Mutating a nanobody against a viral endonuclease

The target is an endonuclease from a prokaryotic dsDNA virus: MSIRFENKKDLERENKAVSFFCKLYGFTFKKLGDNDVDFAIIKNNRIICYLEVKGRNRYLNDCYPLPVAIRKLLKLSDKRLNPVMLWACYDGIIFSRVELLKGEIKTGGRKPRVGSTNDIEIMAYYDKDKNLIEVKYEMQKL

The starting nanobody binder, numbered sequentially along its chain: DVQLVESGGGLVQPGGSLRLSCAASESITDSDVLAWYRQGPGEQRELVAVIFVGGRTSYADSVKGRFTISRDNAKNMVYLLMSNLRPEDTAVYYCNRELGDPWGQGTQVTVSS

Structure prediction before any mutation:
């Protein structure tokens, strides 16, 4: 139950983050299939970029370095997608065009899902960097 | 096809100022998001400044307090006012709309004593 409850809160935070990102830009979005990048980002009936979102159970002031599994970055390797990576923190979002990300690659992992037997992955880690855009919630209301 | 053309670059001494301009071939409105990026010698392109829908701005830490992004919708122009320039600001500067691709040719800024 707690694992499913945490996943539901993660999904809610991710949906809030994508909605906020789209509001900043005047975009809309469409959820894509399970084997695709998470979203197509749309304005004026045109796809502007493709967006992958990852929950980050941290606040903006305490969330670095930002980990991403290389397998997720491989979904975003096609430059024709104009891909964006978005992290959903508790109090705001962090995003960058994937082509601008520069990170350290290491062996690392995330907590295994219940029933998983192989949880070690190659990870990219992104320090706070001039290419990462942070936008805190609540400031947009003004 | 919207085209964005950067201009206003040049050679300037440390501590100097420049205003970069970006002309759009079509109307820009308050619903457009406009940004400046730069690419220094041997460096990856980086975000400098962005102005979002509703006028909220964000700046790279390295330029906060020194650079100001603005727009003039009546003239279809985006500006980057750069002050207190440093040698580290040497780069080709690009304007961009709504995470667009491809990039334009940019305008060179060189800060040298």

All structures and binding outcomes here are computed predictions, not measurements.

Q: The binder's S58, in CDR2, grazes target I133 and E134, while E98, in CDR3, packs against target F27 and forms a salt bridge with K43. What does S58T+E98P do?

A: The calculation strongly disfavors it and finds no reliable pose. Proline removes the charge and restricts the backbone, either of which could hurt, though S58T may contribute.

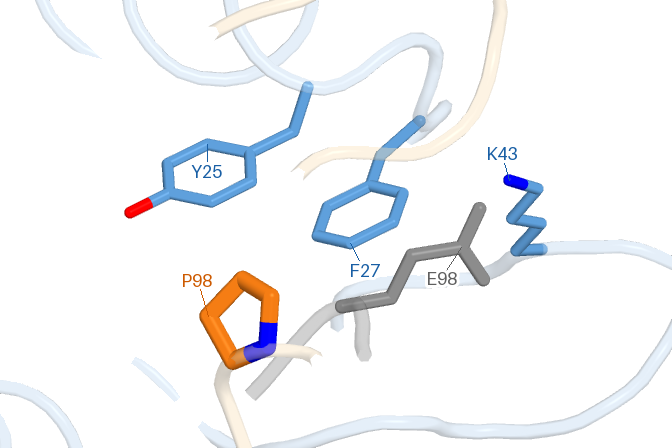
E98P near target Y25, F27 and K43, with the old side chain gray, the new one orange and target residues blue. In every panel, a dashed line is a polar contact in that particular model; only those that persist from model to model count as bonds in the text.

Q: D32 in CDR1 brushes target K43. R56 in CDR2 lies against target V135 and M139 and hydrogen-bonds to the K136 backbone. How does D32Y+R56E fare?

A: It is predicted to be very damaging, leaving the pose uncertain. Glutamate probably cannot replace arginine as a donor to the target's backbone.

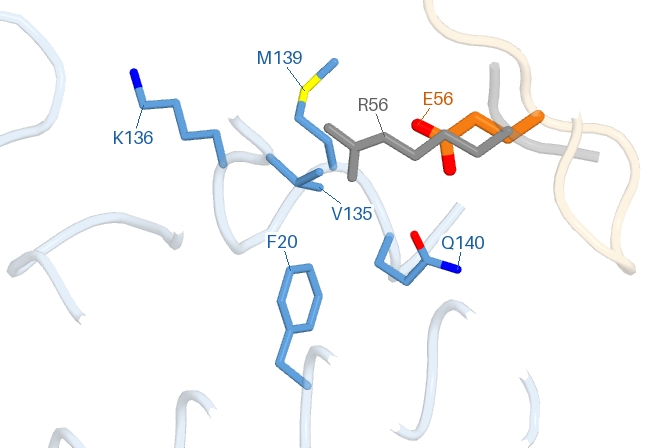
R56E laid onto the earlier pose, near target V135, K136 and M139.

Q: V33 in CDR1 rests on target Y25, and D101 in CDR3 just reaches target N82. What about V33M+D101T?

A: This mutant is heavily disfavored, with no dependable placement. Methionine may be too long to sit against Y25, though the lost charge could also matter.

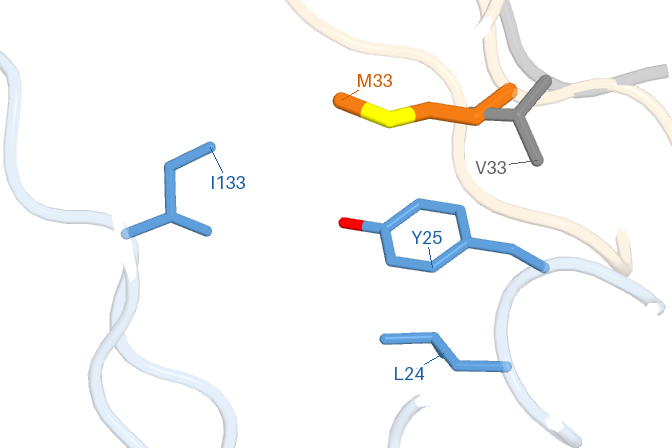
V33M beside target L24, Y25 and I133.

Q: E98 pairs with target K43. Its neighbor L99 packs against target Y25 and R97, and its backbone hydrogen-bonds to N82. What happens with E98Y+L99K?

A: Predicted binding falls sharply, and no clear pose emerges. The pair removes a salt bridge and puts a positive charge near target R97, both plausible costs.

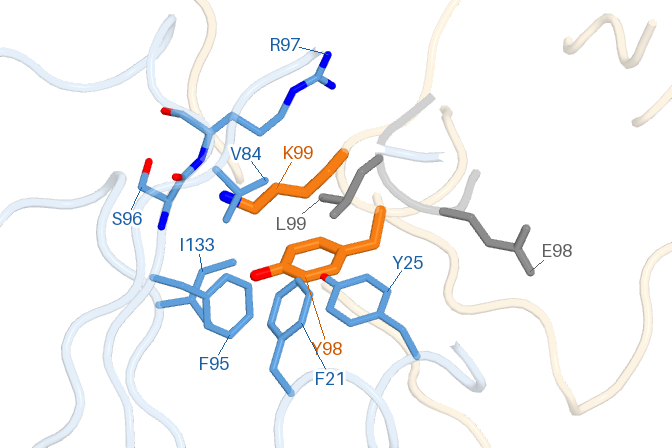
E98Y+L99K laid onto the earlier pose, near target Y25, F95 and R97.

Q: F52 in CDR2 contacts target L24, Y25, F95 and V135, sharing Y25 with V33. How does V33Y+F52M do?

A: The calculation comes out firmly against it and cannot settle on a pose. Losing one ring and adding another elsewhere may spoil the fit around Y25.

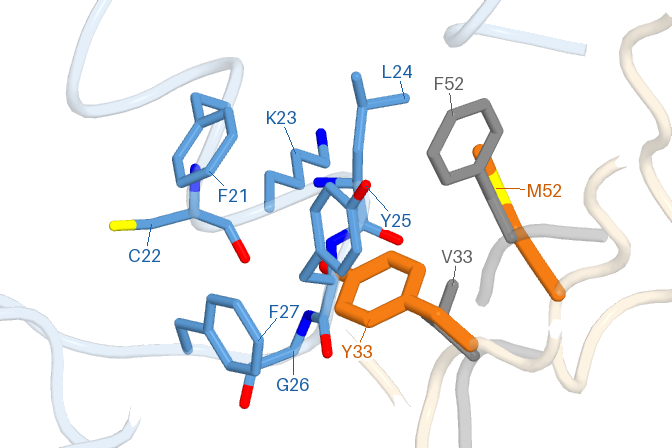
V33Y+F52M laid onto the earlier pose, near target L24, Y25 and F27.

Q: V33 and L99 both lean on target Y25. What if they turn polar, in V33Q+L99D?

A: The change is predicted to be highly damaging, with no trustworthy pose. Burying polar groups against an aromatic surface likely costs them water without supplying new partners.

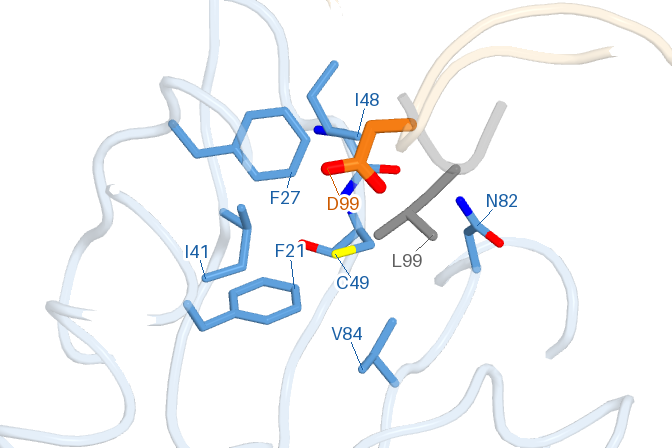
L99D laid onto the earlier pose, near target F21, F27 and V84.

Q: S58 skims target I133 and E134, and L99 meets target Y25 and R97. What comes of S58A+L99Y?

A: It is strongly disfavored, and its placement is unresolved. Tyrosine may be too bulky for leucine's spot in this pose.

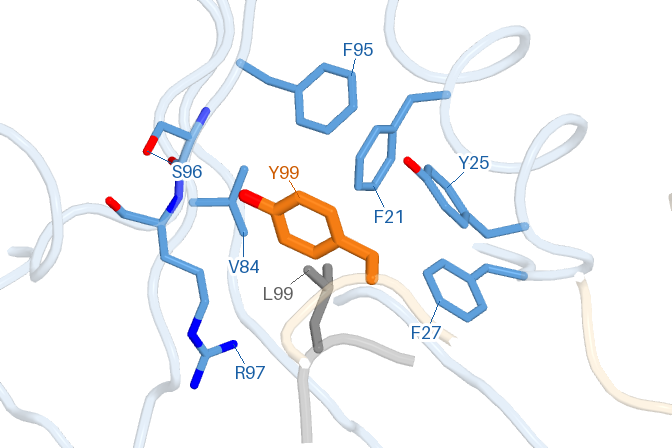
L99Y among target F21, Y25, F27 and R97.

Q: V33 sits on target Y25, while N96 in CDR3 lightly touches target R97. How is V33D+N96Y received?

A: The predicted damage is large, and no convincing pose appears. Aspartate is probably a poor partner for the Y25 ring, and the new tyrosine may crowd CDR3.

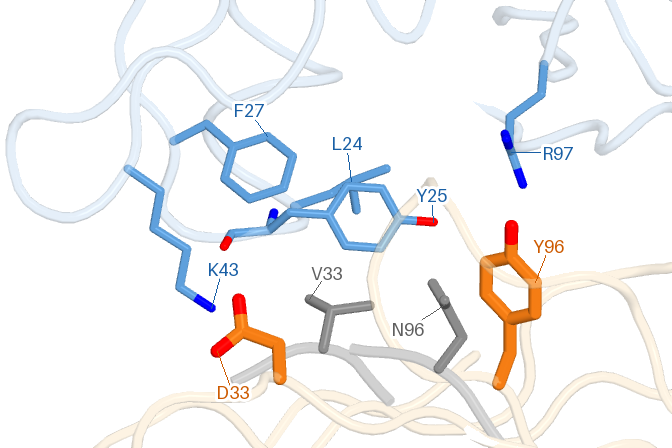
V33D+N96Y near target Y25, K43 and R97.

Q: L99 packs on target Y25 and R97, and the backbone of G100 in CDR3 hydrogen-bonds to R97. What does L99D+G100N bring?

A: The calculation disfavors it by a wide margin, without a reliable pose. Both mutants carrying L99D have fared this way, suggesting that position 99 needs a hydrophobic side chain.

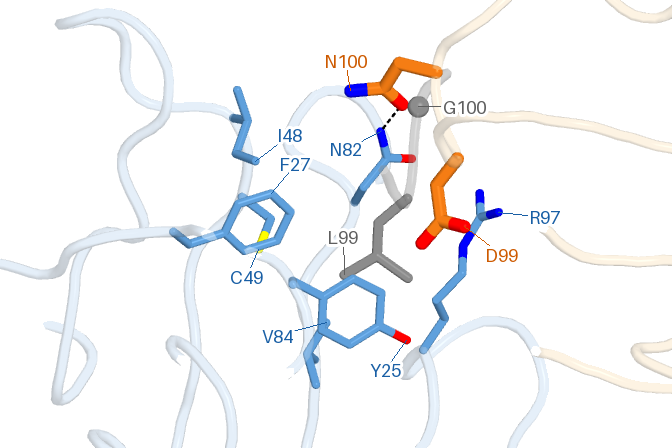
L99D+G100N near target Y25, N82 and R97.

Q: V53 in CDR2 packs against target L24 and Y25, with a backbone-to-backbone hydrogen bond to L24. L99 also contacts Y25. What about V53L+L99Y?

A: It is disfavored, and the binder adopts a different pose. Y99 packs among target F21, Y25, F27, C49, V84 and R97 and hydrogen-bonds to N82, but L53 has no lasting contact. Tyrosine may fit only when the binder shifts, at the expense of the L24 contact.

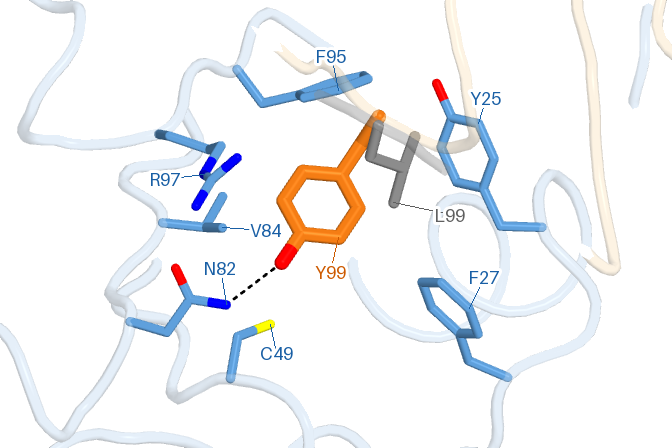
L99Y near target Y25, F27 and N82, with the old binder laid onto the new pose.

Q: Can V33 and L99, both against target Y25, take the conservative pair V33I+L99I?

A: This is predicted to be severely damaging, with the pose left in doubt. Both residues stay hydrophobic, so size and branching probably matter at one or both positions.

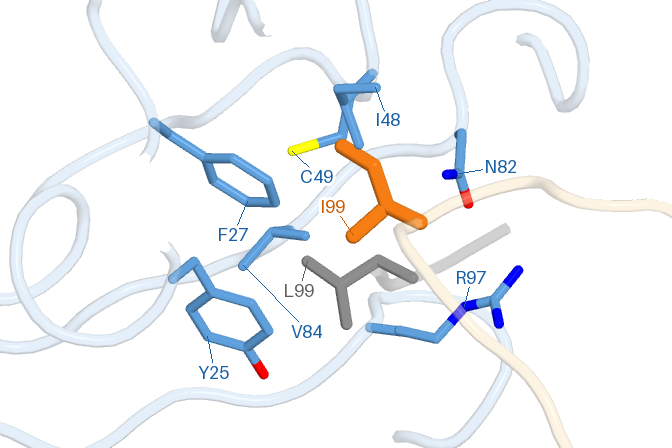
L99I laid onto the earlier pose, near target Y25, F27 and R97.

Q: V33 touches target Y25, and R56 reaches target V135, K136 and M139. What does V33E+R56G do?

A: The mutant is heavily disfavored and has no clear pose. Glycine gives up arginine's reach, while glutamate puts a charge on a likely hydrophobic contact.

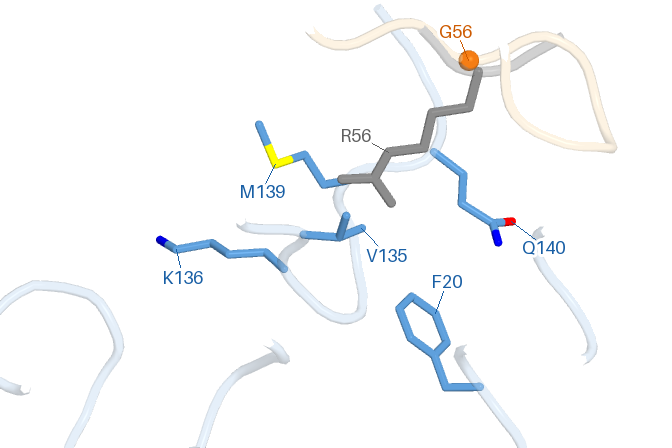
R56G near target V135, K136 and M139.

Q: F52 and V53 together cover target L24 and Y25. How does F52L+V53I fare?

A: Predicted binding drops steeply, with no dependable pose. Leucine may not fill the ring's space, or isoleucine may crowd the backbone bond to L24.

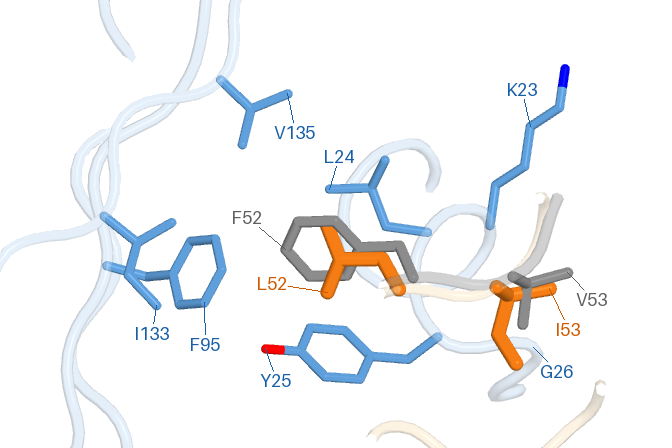
F52L+V53I near target L24, Y25, F95 and V135.

Q: S31 in CDR1 and G100 make backbone hydrogen bonds to target K43 and R97, respectively. What happens with S31N+G100D?

A: The calculation favors it, and it replaces the starting design as the running best. D100 forms salt bridges with target K43 and R46, N31 only grazes Y25, and the binder's L99 gains contact with F27. The new charge pairing is a plausible reason, though neither mutation is tested alone.

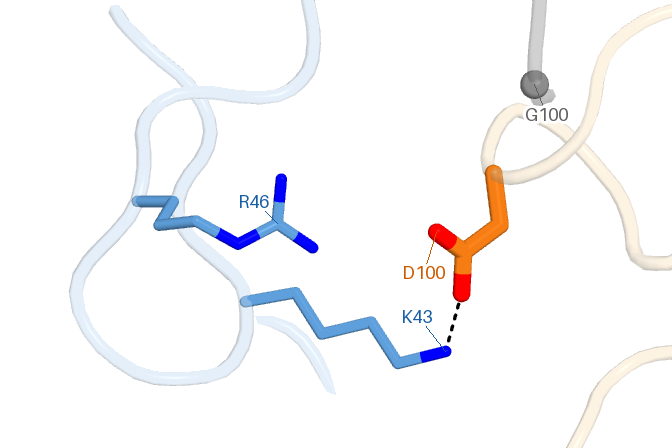
G100D with target K43 and R46.

Q: In the running best, E98 now packs on and hydrogen-bonds to target Y25 and pairs with R97, while D100 pairs with K43 and R46. What about E98D+D100S?

A: It is predicted to be advantageous and becomes the running best. D98 packs on target F27 and pairs with K43, S100 just brushes R97, and the binder's D101 gains a salt bridge to R97. The acids seem to find a better arrangement, so D100's bridges are apparently dispensable.

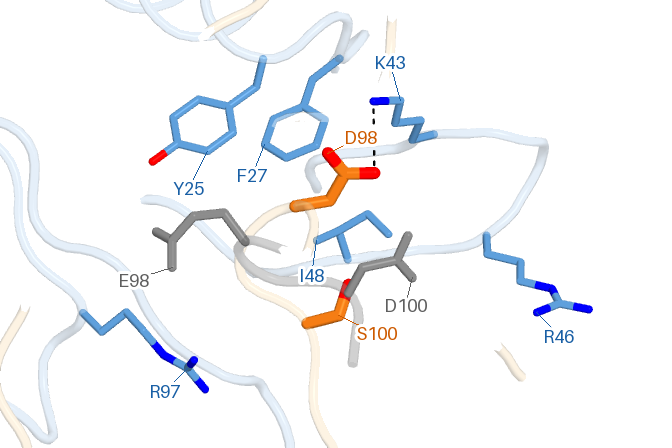
E98D+D100S near target F27, K43, R46 and R97.

Q: In CDR2, T57 has no consistent target contact, and S58 hardly reaches target E134. What does T57I+S58K do?

A: The pair is favored and carried forward. K58 lies along target I133 and E134 and hydrogen-bonds to the E134 backbone, while I57 still makes no regular contact. Lysine's reach is the likelier explanation, though an indirect effect of I57 is possible.

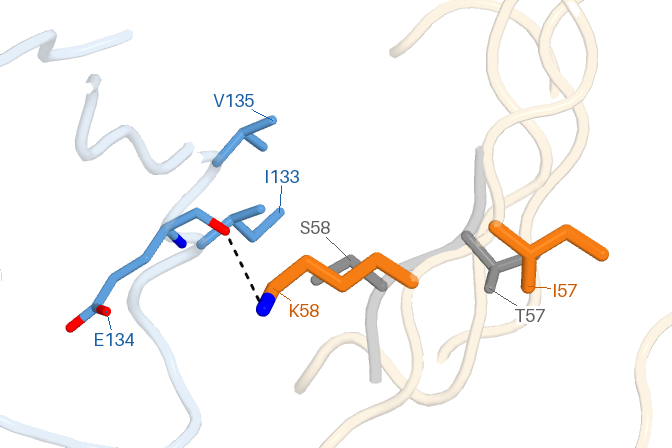
T57I+S58K beside target I133, E134 and V135.

Q: V53 still holds target L24 and Y25, while its neighbor G54 has no stable contact. How does V53A+G54R fare?

A: It is predicted to be very damaging, so the running best stands. Neither new residue keeps a target contact, and the binder's framework D1 loses a salt bridge to target R46. Trimming valine or losing glycine's flexibility may dislodge the loop.

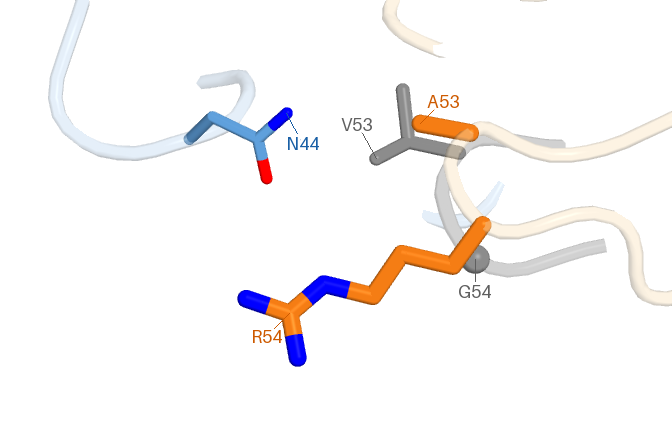
V53A+G54R near target N44, with the old binder laid onto the new pose.

The overall best is S31N+T57I+S58K+E98D+G100S, strongly favored over the start and with a confidently predicted interface: DVQLVESGGGLVQPGGSLRLSCAASESITDNDVLAWYRQGPGEQRELVAVIFVGGRIKYADSVKGRFTISRDNAKNMVYLLMSNLRPEDTAVYYCNRDLSDPWGQGTQVTVSS

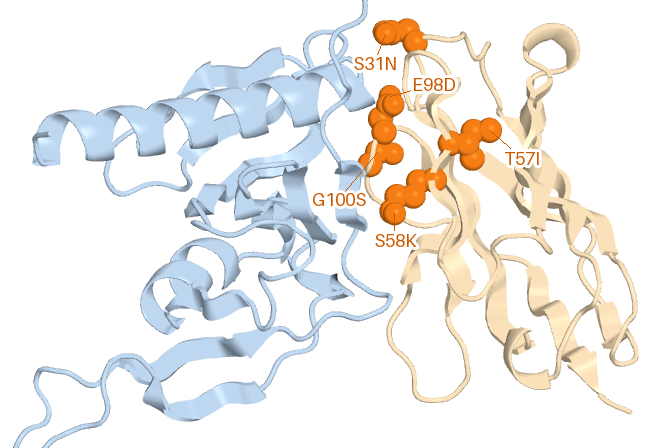
The final complex, with the target pale blue, the binder pale orange and side chains that differ from the start as orange spheres.

So what does this target want? The predictions favor closely fitted hydrophobic side chains around its Y25: the binder's V33, F52, V53 and L99. F52 also reaches target L24 and V135, V53 bonds to the L24 backbone, and L99 extends to F21 and F27.

Around that core, they favor acids facing the target's basic residues, with binder D98 at K43, D101 at R97, D1 at R46, and framework E43 and E46 at K130. Along target I133 to E138, long basic side chains suit the model: binder K58 and R56 both hydrogen-bond to the target's backbone, and R56 pairs with E138.

The predictions argue against charge, extra bulk or even conservative swaps in the hydrophobic core, and against giving up R56 or the acid at 98. Since every mutant changes two residues, these are patterns rather than verdicts on single mutations.